The target is a DUF4468 domain-containing protein from Ignavibacteria, possibly a single domain of it.

Target sequence: MKTFFSLFFFATLAFAQSENWIPVYSDEDKSAYINVTGLNAYQEGDIFVWIQEEYSNALQMEEIDEKIYKVKSYYMISKELKRYSLLDVIYYDEDSNVVKSYSYEHKYDKPEFKYSSPILKNTDMEKILAKCLEVIGNTKP

Starting binder, a 115-residue nanobody: QVQLVESGGGLVQAGGSLRLSCAASGFTSIILSMAWYRQAPGKEREWVAAILGDGGFTKYADSVKGRFTISRDNAKNTVYLQMNSLKPEDTAVYYCYVFAGGRYWGQGTQVTVSA

In silico complex, binder last:
């Protein structure tokens, strides 16, 4: 099945044109949001969602010379299996310039690697899944 | 209560191998990076290797490329450092590092490589 071209094209346009971030979790160190634009069209299967984390104090990573103020991450989430995989991550400086980005899309063509990580209880990813499901449920009759 | 528990250090002869482990527990934040640092006696702490995201990208200091391999078991939130072809200059305390909404350090594990 060679259908990725259409989905990729629409996702890129939707991201550039429509940002609808809602809060999921916040504390004194960071705030986390999900972009609900893609969730409004959800019907079944894996949930694909952008997550944005903004930090109160700049963080430094040895791998990246610049100070990091914001991270956007694109996740594929199985609500049935309670597992997820990171597909893309983008690191930003204080002026919201992209400093570094990584993509892992080719890694899930093998079934045993499709969902690399469990969603554990009392974690931010559990809260993110719950919020995604709330949004999906509110957009249905 | 966040914990980083390191293990696998010890004494080994030059040319030998060791595998370090660091089990991360109690983290509620998404772990964005896990890494190993080391500090030899009388020297500054230096970065050794890092693994980003869910394990899709790895990076190494020039001094260990080709000899050390970092890997991650996401189900256990455990990072490993496989150290092969060890040299006396690899002797140091090795520290686990996690970036997850903040910076977290392990207690360190001693690696000693005898000539």
């Amino acid at each position: 099945m060679k259908t990725f071209f259409s989905l990729f094209f629409f996702a890129t346009l939707a991201f550039a044109q429509s940002e609808n971030w809602i809060p999921v979790y916040s504390d004194e160190d960071k705030s986390a949001y999900i972009n609900v634009t893609g969730l409004n069209a959800y019907q079944e299967g894996d949930i694909f969602v952008w997550i944005q984390e903004e930090y109160s104090n700049a963080l430094q990573m040895e791998e990246i010379d610049e100070k990091i103020y914001k991270v956007k991450s694109y996740y594929m989430i199985s609500k049935e299996l309670k597992r997820y995989s990171l597909l893309d991550v983008i690191y930003y400086d204080e002026d919201s310039n992209v400093v570094k980005s990584y993509s892992y899309e080719h890694k899930y063509d093998k079934p045993e690697f499709k969902y690399s990580s469990p969603i554990l209880k009392n974690t931010d990813m559990e809260k993110i899944l719950a919020k995604c499901l709330e949004v999906i449920g509110n957009t249905k009759p | 209560q966040v914990q980083l528990v390191e293990s696998g250090g010890g004494l080994v002869q030059a040319g030998g191998s060791l595998r370090l482990s660091c089990a991360a527990s109690g983290f509620t934040s998404i772990i964005l990076s896990m890494a190993w640092y080391r500090q030899a006696p009388g020297k500054e702490r230096e970065w050794v290797a890092a693994i980003l995201g869910d394990g899709g990208f790895t990076k190494y200091a020039d001094s260990v490329k080709g000899r050390f391999t970092i890997s991650r078991d996401n189900a256990k939130n455990t990072v490993y450092l496989q150290m092969n072809s060890l040299k006396p200059e690899d002797t140091a305390v090795y520290y686990c590092y996690v970036f997850a909404g903040g910076r977290y350090w392990g207690q360190g594990t001693q690696v000693t490589v005898s000539a």

The site spans target strands bearing Y75, Y84, L86, Y91 and Y104, a loop around L59 to E62, and helical residues D124 and M125. Numbering is sequential along each chain, not by an antibody scheme. All structures and binding effects here are computed, not measured.

## Candidate 1: S33Q

Problem: True or false: S33Q in CDR1 would favor binding over the starting design.

Solution: True, with a large predicted gain. Serine's hydrogen bond to target E63 disappears, and glutamine only brushes target L59, Q60 and M61. The benefit may be indirect: binder Y37 gains a hydrogen bond to target E62, and binder K59 a salt bridge to E63. This becomes the parent, the design that further substitutions build on.

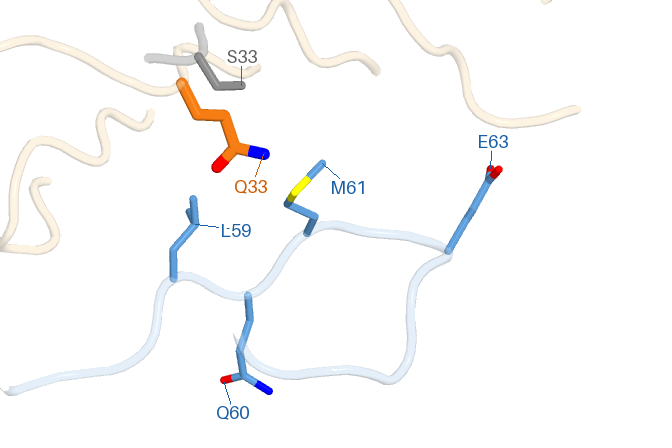
S33Q beside target L59, Q60, M61 and E63, with the old side chain gray, the new orange and target residues blue. Throughout, dashed lines are the polar contacts of just the one model drawn; the description keeps to bonds found in a majority of the models.

## Candidate 2: F99Y

Problem: The CDR3 variant F99Y and the parent bind about equally. True or false?

Solution: False; predicted binding is far worse. The ring keeps target L59 but loses A58, and the new Y37 and K59 bonds vanish. An added hydroxyl may fit poorly against this loop.

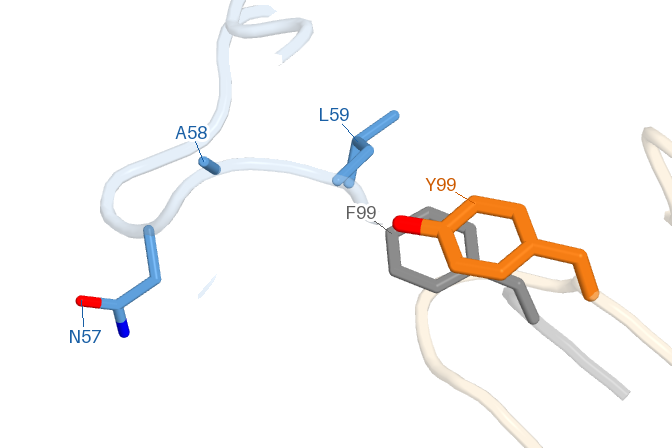
F99Y with target N57, A58 and L59.

## Candidate 3: T28S

Problem: What happens to binding when CDR1 carries T28S?

Solution: It is predicted to deteriorate. The backbone hydrogen bond to target D124 survives, but binder F99 and R103 lose target A58. The local contacts do not explain why threonine's methyl group matters.

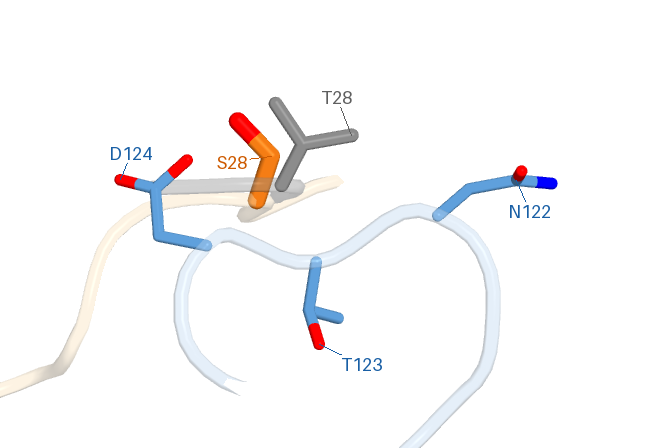
T28S near target N122, T123 and D124.

## Candidate 4: D54L

Problem: How does D54L in CDR2 alter recognition of the target?

Solution: Modelled recognition improves. Aspartate's hydrogen bonds to target H106, S116 and the L86 backbone give way to leucine packing against Y84, S85 and L86, a patch that seems to prefer a nonpolar partner. The binder shifts, bringing its I30 onto target Y75 and its L32 onto Y91. D54L joins the parent.

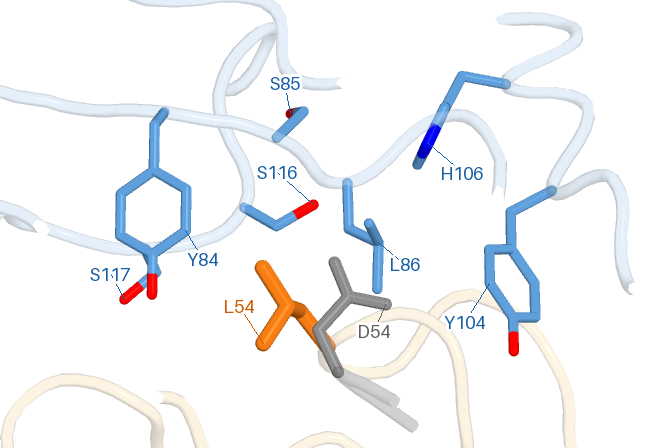
D54L among target Y84, S85, L86, H106 and S116.

## Candidate 5: G53P

Problem: How would you describe the impact of G53P in CDR2?

Solution: Strongly negative, the prediction says. Glycine only skims the target, whereas proline presses against target L86 and gains a backbone hydrogen bond to Y104. But the binder moves, giving up its I30 and L32 contacts with target Y75 and Y91. Proline may constrain the loop too much.

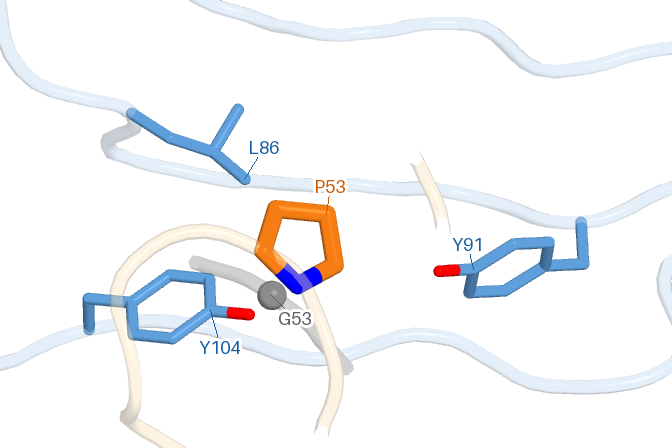
G53P near target L86, Y91 and Y104, with the old binder laid onto the new pose.

## Candidate 6: G53S

Problem: True or false: relative to the parent, G53S would favor binding.

Solution: False; it is predicted to disfavor binding. Serine merely grazes target L86, Y91 and Y104, yet the pose shifts and the same I30 and L32 contacts go. Rigidity alone therefore seems an incomplete explanation for this position.

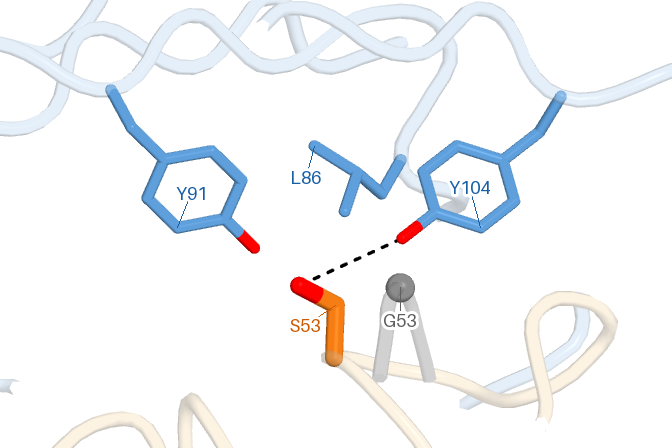
G53S near target L86, Y91 and Y104, with the old binder overlaid on the new pose.

## Candidate 7: G56S

Problem: The CDR2 variant G56S binds about as well as the parent. True or false?

Solution: False; it is predicted to bind better. Glycine has no stable target contact, and serine only lightly meets target Y104 and E105, too little to explain the gain. G56S is carried forward.

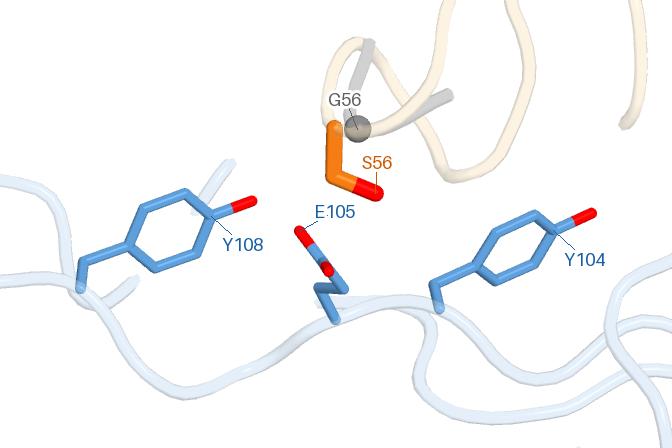
G56S beside target Y104, E105 and Y108.

## Candidate 8: F57I

Problem: What happens to binding with F57I in CDR2?

Solution: Predicted binding falls sharply. Both side chains rest against target Y104, but with isoleucine, binder L52 loses that tyrosine. A flat aromatic ring may support this cluster better than a branched chain.

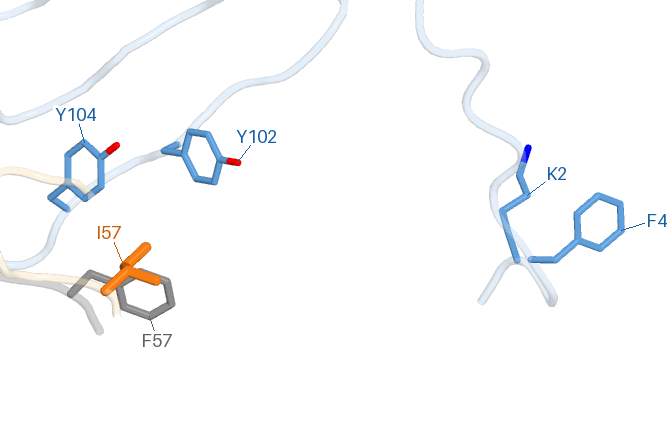
F57I with target Y102 and Y104.

## Candidate 9: L54V

Problem: How does L54V change recognition?

Solution: It worsens greatly in the model. Leucine spans target Y84, S85, L86 and S116 in the parent, while valine retains only S116. Valine is also nonpolar, but apparently too short.

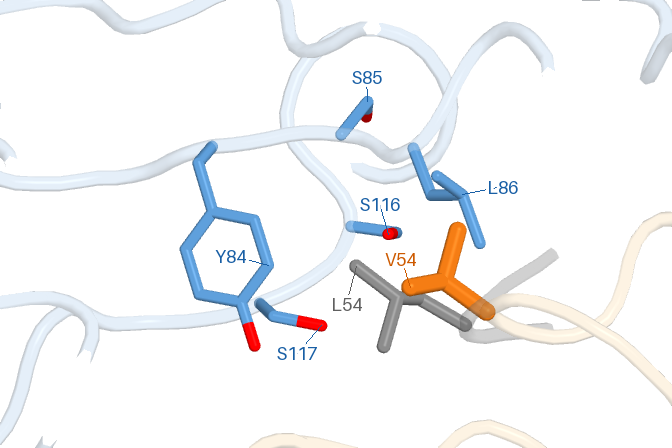
L54V near target Y84, S85, L86 and S116.

## Candidate 10: G53P

Problem: What is the impact of G53P now that the parent carries S56?

Solution: Strongly negative again, by prediction. Proline makes firmer contact with target L86, but the binder shifts, separating its L32 from target Y91 and its L54 from Y84. S56 does not rescue it.

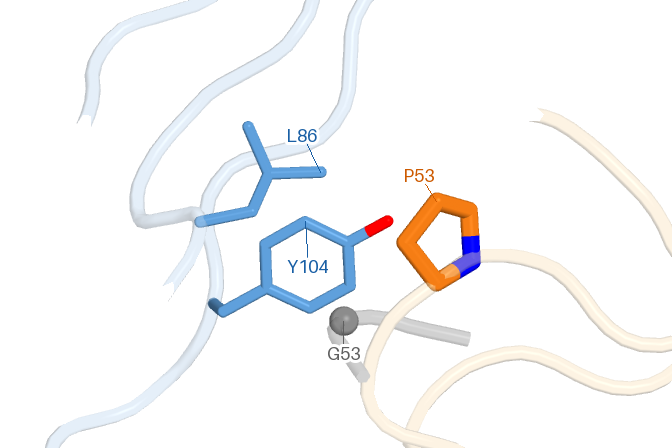
G53P beside target L86 and Y104.

## Candidate 11: L54D

Problem: True or false: restoring aspartate with L54D would favor binding.

Solution: False; computed binding is much worse. Aspartate hydrogen-bonds to target H106 and S116 but gives up the packing along Y84 to L86. As candidate 4 suggests, that packing seems worth more than the polar bonds.

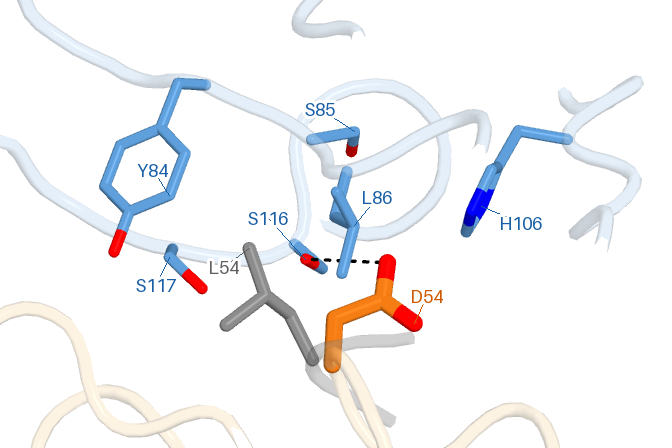
L54D among target Y84, L86, H106 and S116.

## Candidate 12: S29H

Problem: The CDR1 variant S29H and the parent bind about equally. True or false?

Solution: False; the variant is predicted to bind far worse. Histidine trades serine's hydrogen bond to target K30 for bonds to D27 and D124, and lies against Y25, K30 and D124. Losses elsewhere may outweigh this, including binder L32 leaving target Y91.

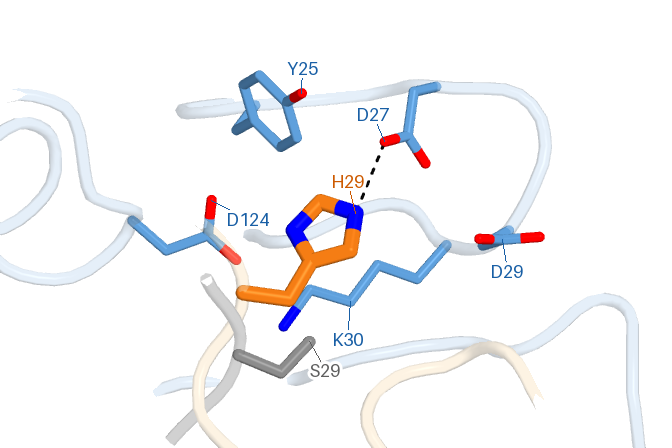
S29H with target Y25, D27, K30 and D124.

## Candidate 13: L54Y

Problem: What happens when the binder carries L54Y?

Solution: Binding is expected to deteriorate greatly. Tyrosine keeps target Y84 and L86, hydrogen-bonds to Y84 and reaches Y75. However, the pose shifts and binder I30 loses Y75, suggesting that the larger ring displaces useful packing.

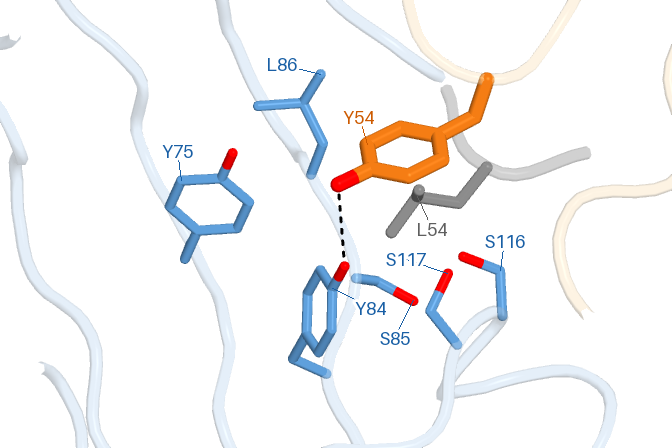
L54Y beside target Y75, Y84 and L86.

## Candidate 14: S29R

Problem: How does S29R alter recognition?

Solution: Predicted recognition is essentially unchanged. Arginine replaces the hydrogen bond to target K30 with a salt bridge to D29, but sits close to K30's positive charge. The effects may cancel, and the parent keeps serine.

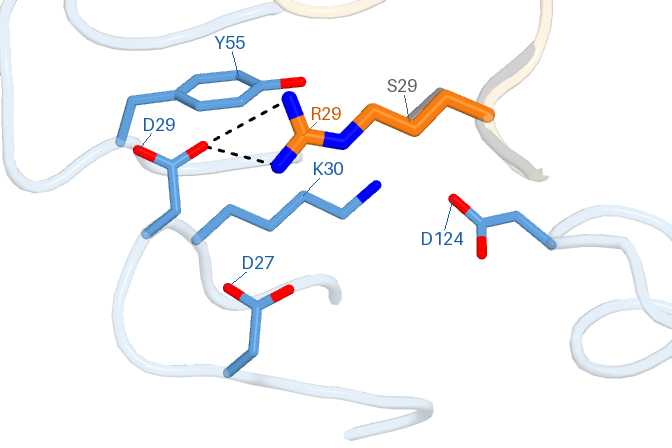
S29R near target D29 and K30.

## Candidate 15: I30R

Problem: How would you describe the impact of I30R in CDR1?

Solution: Strongly negative, as computed. Isoleucine nestles against target Y75 and M125, a largely nonpolar surface that probably suits a charge poorly. The arginine variant cannot be placed reliably, so its contacts are unknown.

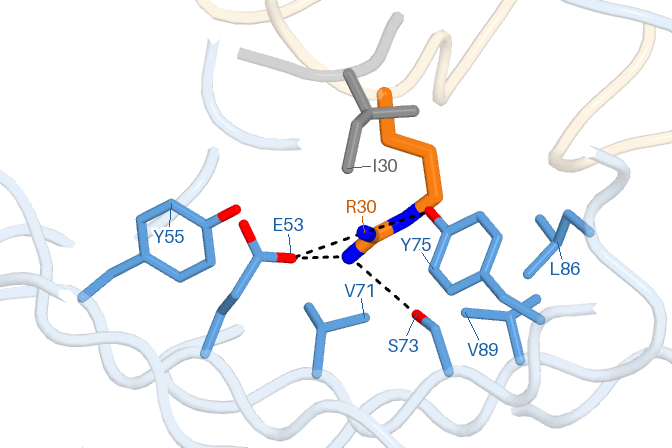
I30R with target Y55, V71, Y75 and L86.

## Candidate 16: G53A

Problem: True or false: G53A would favor binding over the parent.

Solution: False; predicted binding drops steeply. Like glycine, alanine hardly meets the target, yet the binder moves and its I30 and L32 leave target Y75 and Y91. The loop may need glycine's small size or backbone freedom.

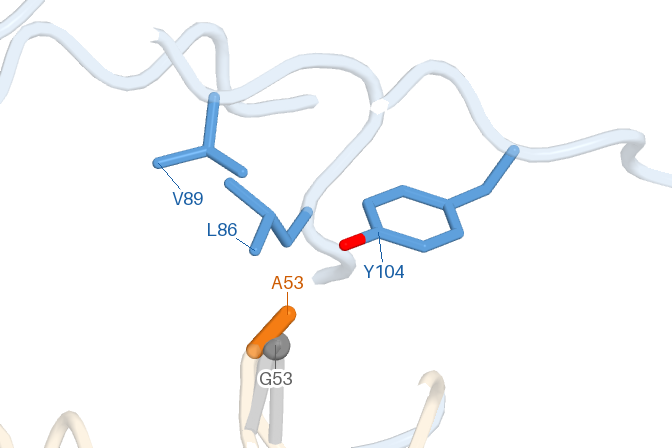
G53A near target L86, V89 and Y104, with the old binder superposed on the new pose.

## Candidate 17: Y97Q

Problem: The CDR3 variant Y97Q matches the parent in binding. True or false?

Solution: False; it is modelled to bind worse. Tyrosine lies against target E62 and hydrogen-bonds to its backbone, while glutamine holds no lasting contact. It probably lacks the ring's reach and surface.

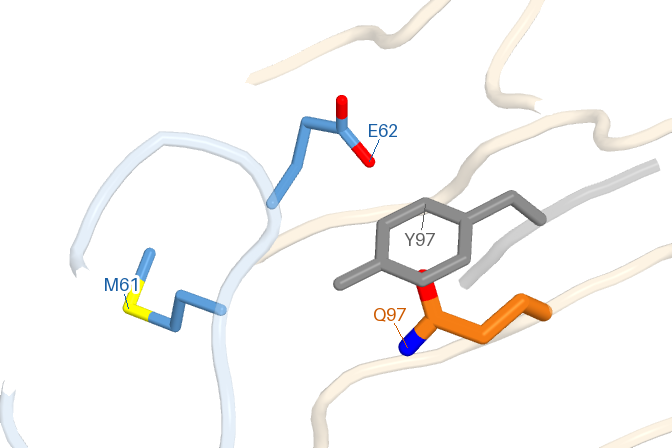
Y97Q beside target M61 and E62.

## What the predictions favor

The best design combines S33Q, D54L and G56S. It is predicted to bind far better than the start, with a confidently modelled interface.

Final sequence: QVQLVESGGGLVQAGGSLRLSCAASGFTSIILQMAWYRQAPGKEREWVAAILGLGSFTKYADSVKGRFTISRDNAKNTVYLQMNSLKPEDTAVYYCYVFAGGRYWGQGTQVTVSA

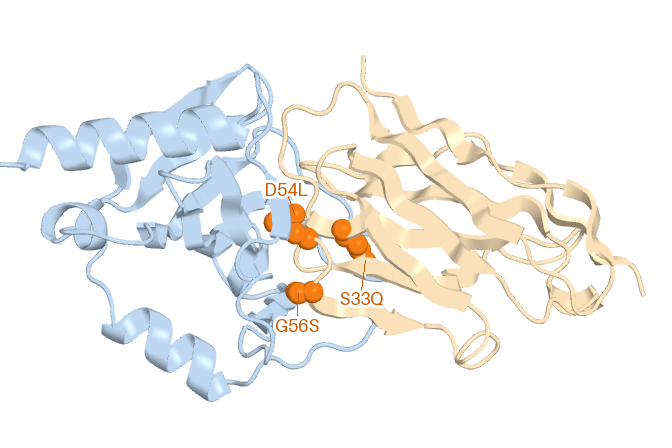
The final complex, with the target pale blue, the binder pale orange and the substituted side chains as orange spheres.

The predictions favor well-sized nonpolar side chains along the target's strands: binder I30 against Y75 and the helical M125, L32 against Y91, and L54 against Y84 to L86. They also favor aromatic rings at binder F57, which shares target Y104 with L52, and at Y97, facing target E62. Binder Y37, F99, R103 and W105 engage that same target loop, with phenylalanine preferred to tyrosine at 99.

Elsewhere on the binder, the predictions favor glycine at 53, threonine at 28, and the polar Q33 and S56 despite their light contact. Position 29 accepts serine or arginine. They disfavor histidine at 29, arginine at 30, every side chain tried at 53, and a shorter, bulkier or acidic residue at 54. Above all, they caution against gaining a local contact at the cost of packing across the rest of the interface.